Interface mutations in a nanobody against a class IV aminotransferase

The nanobody covers a mixed charged and hydrophobic surface on a class IV aminotransferase from Odoribacteraceae. This surface comprises one exposed helix, the loop that follows it, and the edge of a helix from later in the chain. All structures and outcomes described here are computational predictions, with no experimental confirmation.

Target sequence: MNTGRFYKRYIYRFSRFEDIMRESMQFIETIKISEGYPCHLEFHIRRMQETLQSMGMPMPELQAGLFLPPAGLRNGVVKCRVVYDPAGICGVEFAAYRPRVIRALKVVDDDDIVYPYKSADRSMLMKLYEKRGDCDDVLIVKDGFLTDTSYSNVVLSRRGEFYTPDTYLLDGTKRRFLLQQGLIRACPVRVADLYTYDRVYLINAMLDLEDEVAIPVDRIVK

Starting nanobody sequence: QVQLQESGGGLVQPGGSLRLSCAASGSSFRIYPSGWYRQAPGKQREQVATIWSGGSTDYADSVKGRFTISRDNAKNTVYLQMNSLKPEDTAVYYCNALILTSSGLFKFSWGQGTQVTVSS

Modelled complex:
């Protein structure tokens, strides 16, 4: 699935031996760089710390320069992808950001799906994504409640109010930011109630609510 | 280089209140989001409250409505007001801040911890 392309890559490697033995324990932070500056960097660094703490591991010290894009990528919106594990930063990649066009979502059920930390192993999400049929992505339902798409949290609008599932798979940095600003409200959203809403907005580190990447509920296929 | 010093812990009866303080000292640094964590015997350290650089806050579900985090930037001090304390709030409380050092490193700084004991 191609949502963008990486045109330039800069790789930093700090720990090698243990990385090879533990590749399934790698995690990702996707950071929006706007006009050369990282957005919401504190949320990303705090999430890294929380992820490692859940495994009983300390947070490594990070050079602030890791988030400085190369000179040719300091204008516009750039995607910074950080891969890390308990031993440190495995790699940092920068690419010009090209948003995906999402017009329709396919509802898929998976009561066993878990993705509580942003693991570099996305195989379970990709298996669900492949069930999208003619739609552009999936809207994942767990135990009868909405969760996430394959790459975003969701926000549902109804009568000028904004709601986000409290049954998310991943506690996204943008989701946390919007909740803390009081711009959206967390609640359970049953799939049975989906069509009582107007639109489903997609949010992630690269997608703000005001970008209006949103799908009318009549374009969400059960 | 940056030191975090907690104070305000102690013994309190159920239903009581305590106010924890975390003062930051040191030079040539920036302090980003600060928070309180706690660790009860035999348990993992857990998040209690975070205050972000823009002033917004979040809380663990177990303390919402009872605890309030706040910050005084002029004093480089973060507070945790703990009301309606319960025996399950008994733990060592640690403050934590994300620091950008003068050498360009992001690191988390932890205080030494302050004991809170809720018992009749």
């Amino acid at each position: 699935m191609n949502t963008g392309r990486f045109y330039k890559r800069y790789i930093y490697r700090f720990s090698r031996f243990e990385d090879i033995m533990r590749e399934s324990m790698q995690f990702i932070e996707t950071i929006k760089i706007s006009e050369g500056y990282p957005c919401h960097l504190e949320f990303h660094i705090r999430r890294m710390q929380e992820t490692l703490q859940s495994m009983g591991m300390p947070m490594p010290e990070l050079q602030a320069g890791l988030f400085l894009p190369p000179a040719g990528l300091r204008n516009g919106v750039v995607k910074c992808r950080v891969v890390y594990d308990p031993a440190g930063i495995c790699g940092v990649e920068f690419a010009a950001y090209r948003p995906r066009v999402i017009r329709a979502l396919k509802v898929v059920d998976d009561d066993d799906i878990v993705y509580p930390y942003k693991s570099a192993d996305r195989s379970m999400l990709m298996k669900l994504y492949e069930k999208r049929g003619d739609c552009d992505d999936v809207l994942i339902v767990k135990d009868g409640f909405l969760t996430d798409t394959s790459y975003s949290n969701v926000v549902l609008s109804r009568r000028g109010e904004f709601y986000t599932p409290d049954t998310y798979l991943l506690d996204g940095t943008k989701r946390r930011f919007l909740l803390q600003q009081g711009l959206i409200r967390a609640c359970p959203v049953r799939v049975a109630d989906l069509y009582t809403y107007d639109r489903v907005y997609l949010i992630n580190a690269m997608l703000d609510l005001e970008d209006e990447v949103a799908i009318p509920v009549d374009r969400i296929v059960k | 280089q940056v030191q975090l010093q907690e104070s305000g812990g102690g013994l309190v009866q159920p239903g009581g209140s305590l106010r924890l303080s975390c003062a930051a000292s040191g030079s040539s640094f920036r302090i980003y989001p600060s928070g309180w964590y706690r660790q009860a015997p035999g348990k993992q350290r857990e998040q209690v409250a975070t205050i972000w650089s823009g002033g917004s806050t979040d809380y663990a579900d177990s303390v919402k409505g009872r605890f309030t985090i706040s910050r005084d930037n002029a004093k480089n001090t973060v507070y945790l007001q703990m009301n309606s304390l319960k025996p399950e709030d008994t733990a060592v409380y640690y403050c934590n801040a994300l620091i950008l050092t003068s050498s360009g490193l992001f690191k988390f700084s932890w205080g030494q911890g302050t004991q809170v004991t809720v018992s009749s």

Residues are numbered sequentially along each chain, not by an antibody scheme. In the starting design, the binder's CDR3 lies against target helix residues I45, R46 and Q49 and the stretch from M59 to A64. CDR2 spans target E42, F43, R176 and Q180, while CDR1 and the framework also reach the central helix. Each variant is compared with the baseline, the best design up to that point.

A97G removes the methyl group of a binder CDR3 residue that has no stable contact with the target. The mutation is predicted to be deleterious, and A97 stays. The variant has no reliable binding mode. Lost contacts do not explain this, although glycine may loosen the base of CDR3.

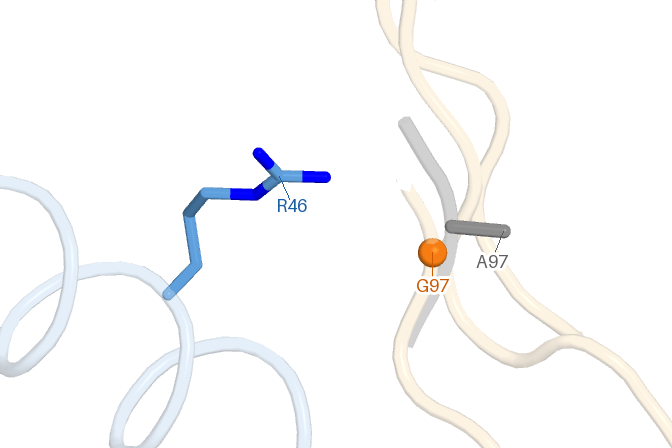
A97G is shown near target R46, with the old side chain in gray, the new residue in orange and target residues in blue. Dashes in these pictures mark polar contacts in a single prediction; some don't hold up in repeat predictions, and the text doesn't count them.

P33Q and S56H are introduced together. Binder P33, in CDR1, rests against target E42 and hydrogen-bonds through its backbone to R46, while binder S56, in CDR2, hydrogen-bonds to target Q180. The pair is predicted to be deleterious and is dropped. The complex becomes uncertain, so neither mutation can be singled out.

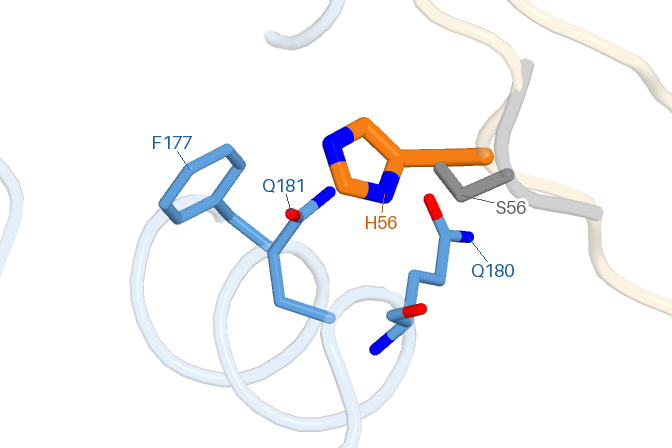
S56H is overlaid on the earlier pose beside target F177, Q180 and Q181.

P33L alone replaces the same proline, next to target E42 and R46, with a larger hydrophobic residue. The predicted effect is deleterious, leaving the starting design as the baseline. Leucine's contacts cannot be assigned with confidence. In this background, the compact shape or rigid backbone of proline may help to position CDR1.

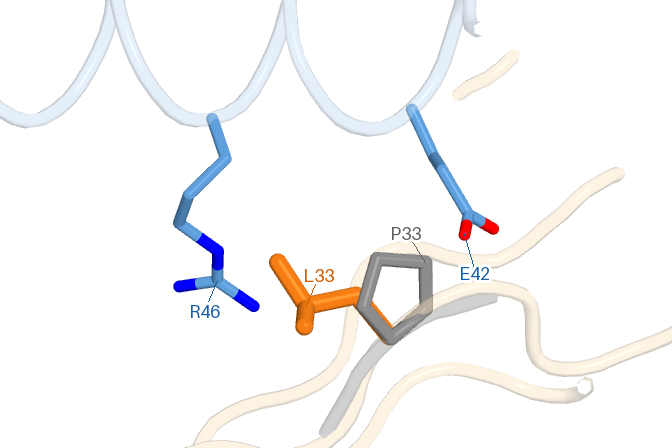
P33L is overlaid on the earlier pose beside target E42 and R46.

L98I moves the branch point of a CDR3 side chain that lies against target I45. This mutation is predicted to be strongly beneficial and enters the baseline. I98 touches both I45 and R46 on the target. Binder Y37 gains a hydrogen bond to target E50, and binder F108 extends its packing to target P60 and L62. Binder R45 loses its backbone hydrogen bond to target Q53, and binder D58 loses contact with target Q180. These scattered changes suggest that the β-branched side chain seats CDR3 more favorably on the helix.

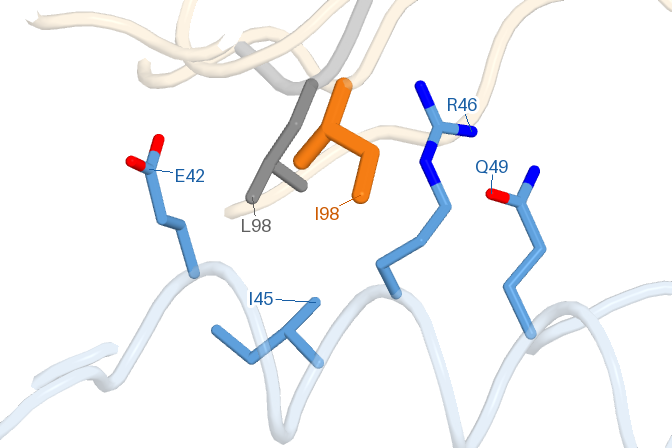
L98I is shown with target E42, I45, R46 and Q49.

G104L adds a side chain where the CDR3 backbone hydrogen-bonds to the backbone of target A64. It is predicted to be beneficial and is carried forward. L104 keeps that bond and gains no new partner, so the contacts do not account for the improvement. Replacing glycine may limit the loop's flexibility.

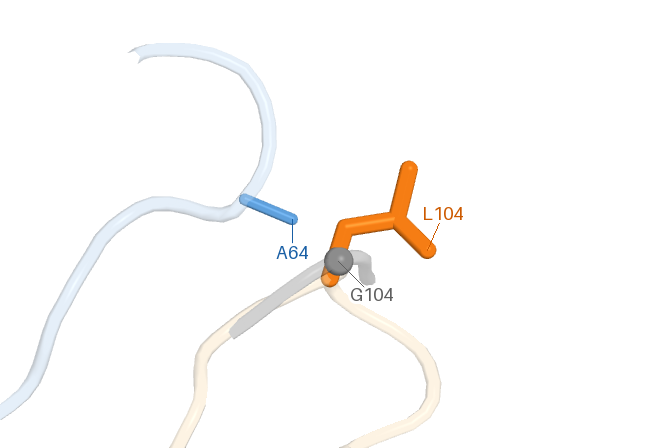
G104L is shown with target A64.

P33L is next combined with W52F. In the current baseline, binder P33 touches target E42, and W52 in CDR2 covers target E42, F43, R46 and R176. The combination is predicted to be beneficial, and both mutations join the baseline. L33 still touches E42, while F52 retains only E42 and F43. Target R46 exchanges its contacts with binder N96 and I98 for a hydrogen bond with binder T50 and a salt bridge with binder D58. The backbone of binder T57 also gains a hydrogen bond to target Q180. The smaller ring may give R46 room to reach CDR2, but no variant isolates W52F. The contrast with P33L alone could reflect either its partner mutation or the intervening CDR3 changes.

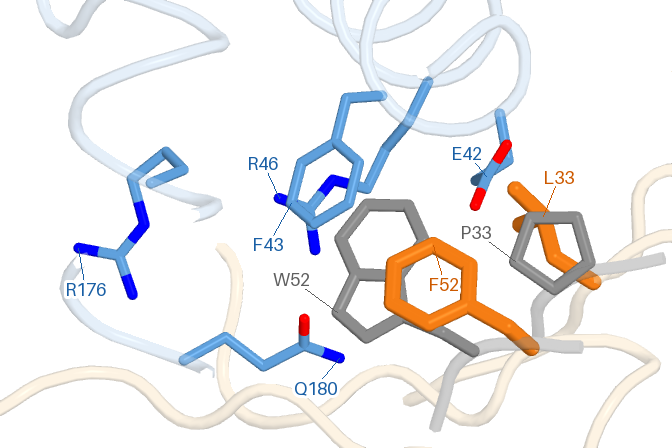
W52F and P33L are shown with target E42, F43, R46, R176 and Q180.

N96R and F108L alter opposite ends of CDR3. Binder N96 hydrogen-bonds to target Q49, and binder F108 sits among target I45, Q49, M59, P60 and L62. Together they are predicted to be strongly deleterious, and neither is kept. No dependable complex emerges. Arginine may crowd the helix, or leucine may underfill the space occupied by the aromatic ring, but these effects cannot be separated.

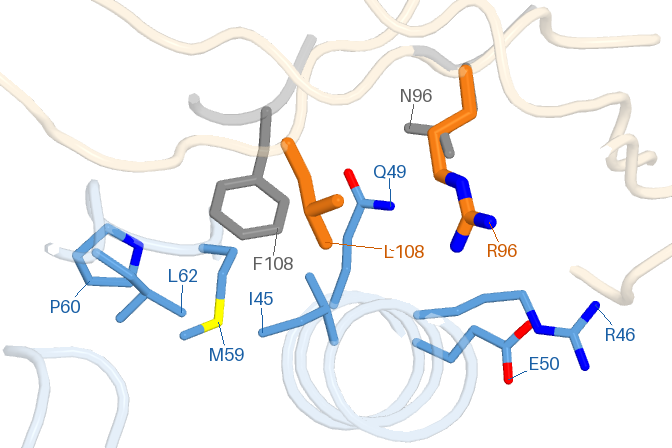
F108L and N96R are overlaid on the earlier pose with target I45, R46, Q49, E50, M59, P60 and L62.

L33K puts a positive charge at the binder position that touches target E42. The prediction is strongly deleterious, so L33 remains. The nanobody adopts a different pose, in which K33 hydrogen-bonds to the backbone of target G182 instead of pairing with E42. Nearby target R46 may make the original site less welcoming to a cation than the glutamate alone would suggest.

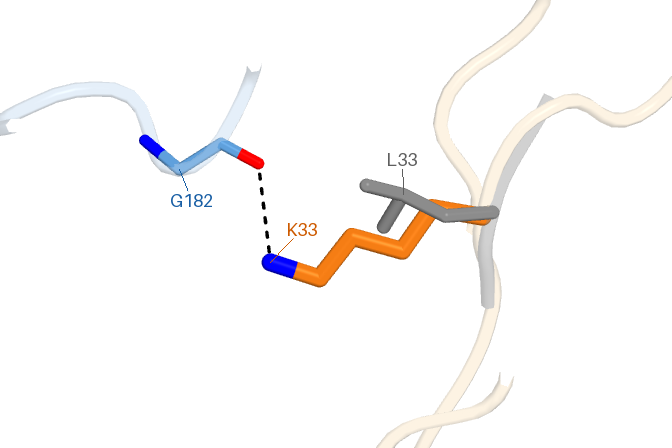
L33K is shown with target G182, with the earlier binder overlaid on the new pose.

L33R replaces the same leucine, beside target E42, with arginine. This too is predicted to be strongly deleterious and is discarded. The binder's placement is unresolved. Taken with lysine, the result suggests that a long, positively charged side chain fits poorly here.

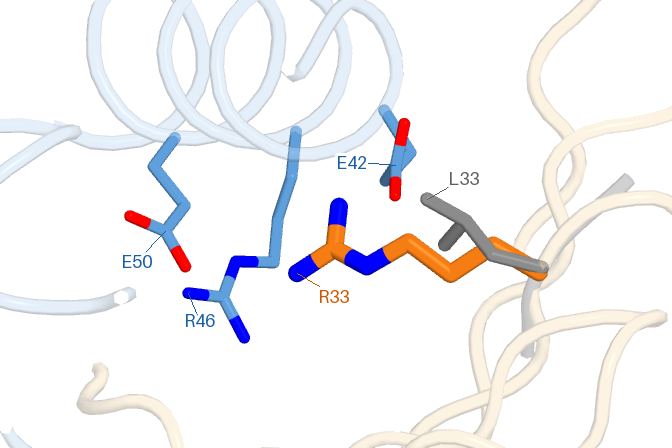
L33R is overlaid on the earlier pose with target E42, R46 and E50.

L104E introduces an acid at the CDR3 position whose backbone pairs with target A64. The mutation is predicted to be neutral, and the baseline keeps L104. E104 preserves the backbone hydrogen bond. That such different side chains perform alike fits the idea that the earlier gain comes from replacing glycine rather than from hydrophobic packing.

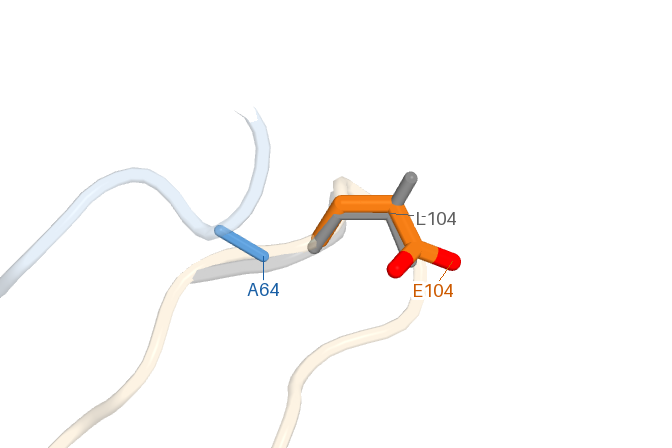
L104E is shown with target A64.

T57K changes a CDR2 residue that hydrogen-bonds to target Q180 through its backbone. With a neutral predicted effect, it is not adopted. K57 maintains the bond, which probably explains the tolerance. Binder L105 loses its packing against target E61 and L62, with no evident net cost.

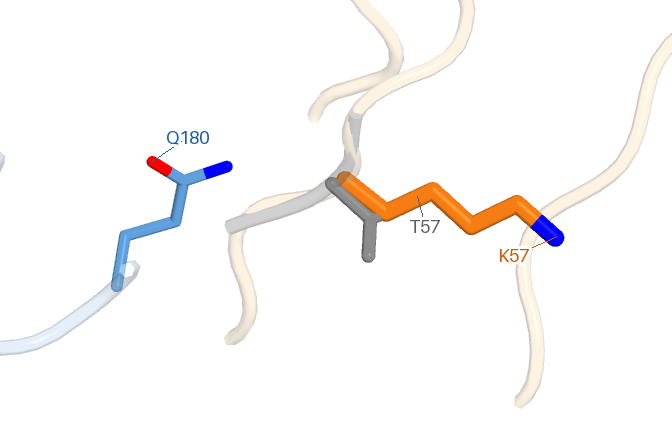
T57K is shown with target Q180.

L104F and F108Y enlarge two CDR3 side chains. Binder L104 pairs with the backbone of target A64, and binder F108 contacts target I45, Q49, M59, P60 and L62. The variant is predicted to be strongly deleterious, and the baseline stands. Its binding geometry is too uncertain to interpret. Because position 104 accepts both leucine and glutamate, a tyrosine hydroxyl in the largely nonpolar site of F108 is the more plausible cause, although L104F is not excluded.

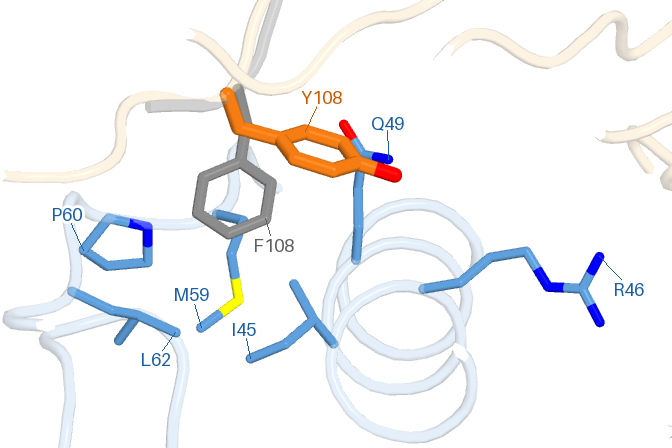
F108Y is overlaid on the earlier pose with target I45, R46, Q49, M59, P60 and L62.

S103E adds a negative charge at a CDR3 position that only grazes target Q63. The change is predicted to be neutral, and S103 is retained. Glutamate makes similarly marginal contact, suggesting that this side chain contributes little to the interface.

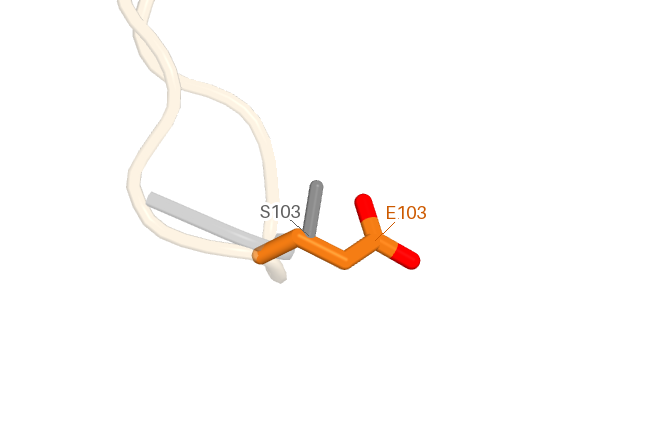
S103E is shown with no target residue close enough to be drawn.

F52H and L100I are made together. Binder F52 lies against target E42 and F43, whereas binder L100, in CDR3, has only glancing contact with target A64. A strongly deleterious effect is predicted, and both are rejected. The variant cannot be placed reliably on the target. The more polar histidine may pack less well against F43, or isoleucine may distort CDR3, but neither is tested alone.

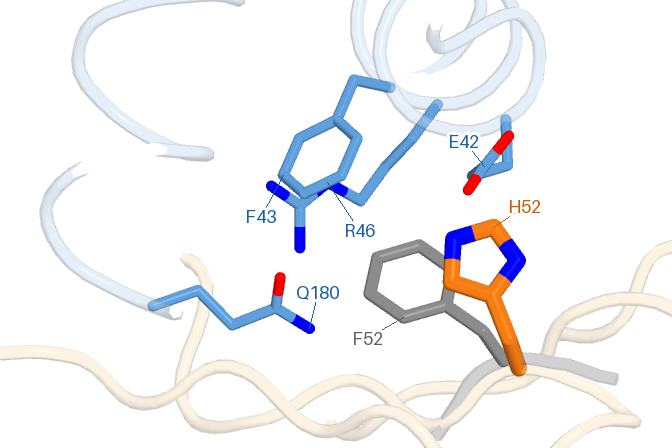
F52H is overlaid on the earlier pose with target E42, F43, R46 and Q180.

The best design overall carries P33L, W52F, L98I and G104L. Relative to the starting nanobody, this set is predicted to be strongly beneficial, and the interface is modelled with confidence.

Final nanobody sequence: QVQLQESGGGLVQPGGSLRLSCAASGSSFRIYLSGWYRQAPGKQREQVATIFSGGSTDYADSVKGRFTISRDNAKNTVYLQMNSLKPEDTAVYYCNAIILTSSLLFKFSWGQGTQVTVSS

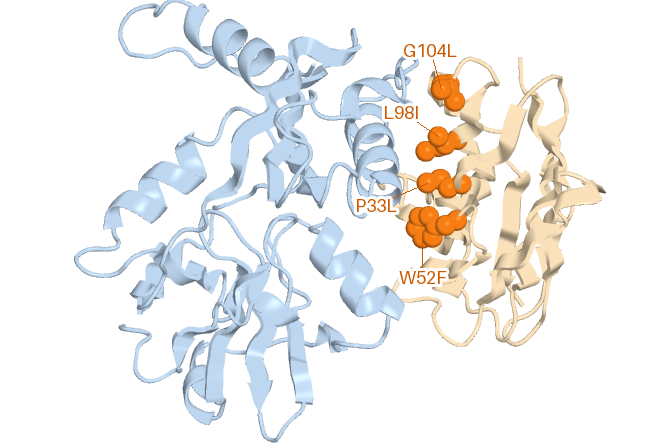
The final complex is shown with the target in pale blue, the binder in pale orange and the mutated side chains as orange spheres.

On this target, the predictions favor a hydrophobic CDR3 face against the patch around target I45 and L62. Isoleucine is preferred over leucine at binder position 98, and F106 and F108 supply aromatic packing. The backbones of binder residues 104 and 106 pair with target A64 and L62, respectively, with either leucine or glutamate serving at 104 in place of glycine. Against target E42 and F43, the favored combination is binder L33 with F52.

Polar partners surround this packing in the modelled complex. Binder D58 forms salt bridges with target R46 and R176, and binder K107 with target E61. Binder Y37, T50 and N96 hydrogen-bond to target E50, R46 and Q49, respectively, although none of these side chains is varied alone. Binder positions 57 and 103 accept the charged residues tried, without gain. The predictions argue against lysine or arginine at 33 and glycine at 97. Less directly, since the evidence comes from paired mutations, they favor keeping N96 and the phenylalanines at 52 and 108.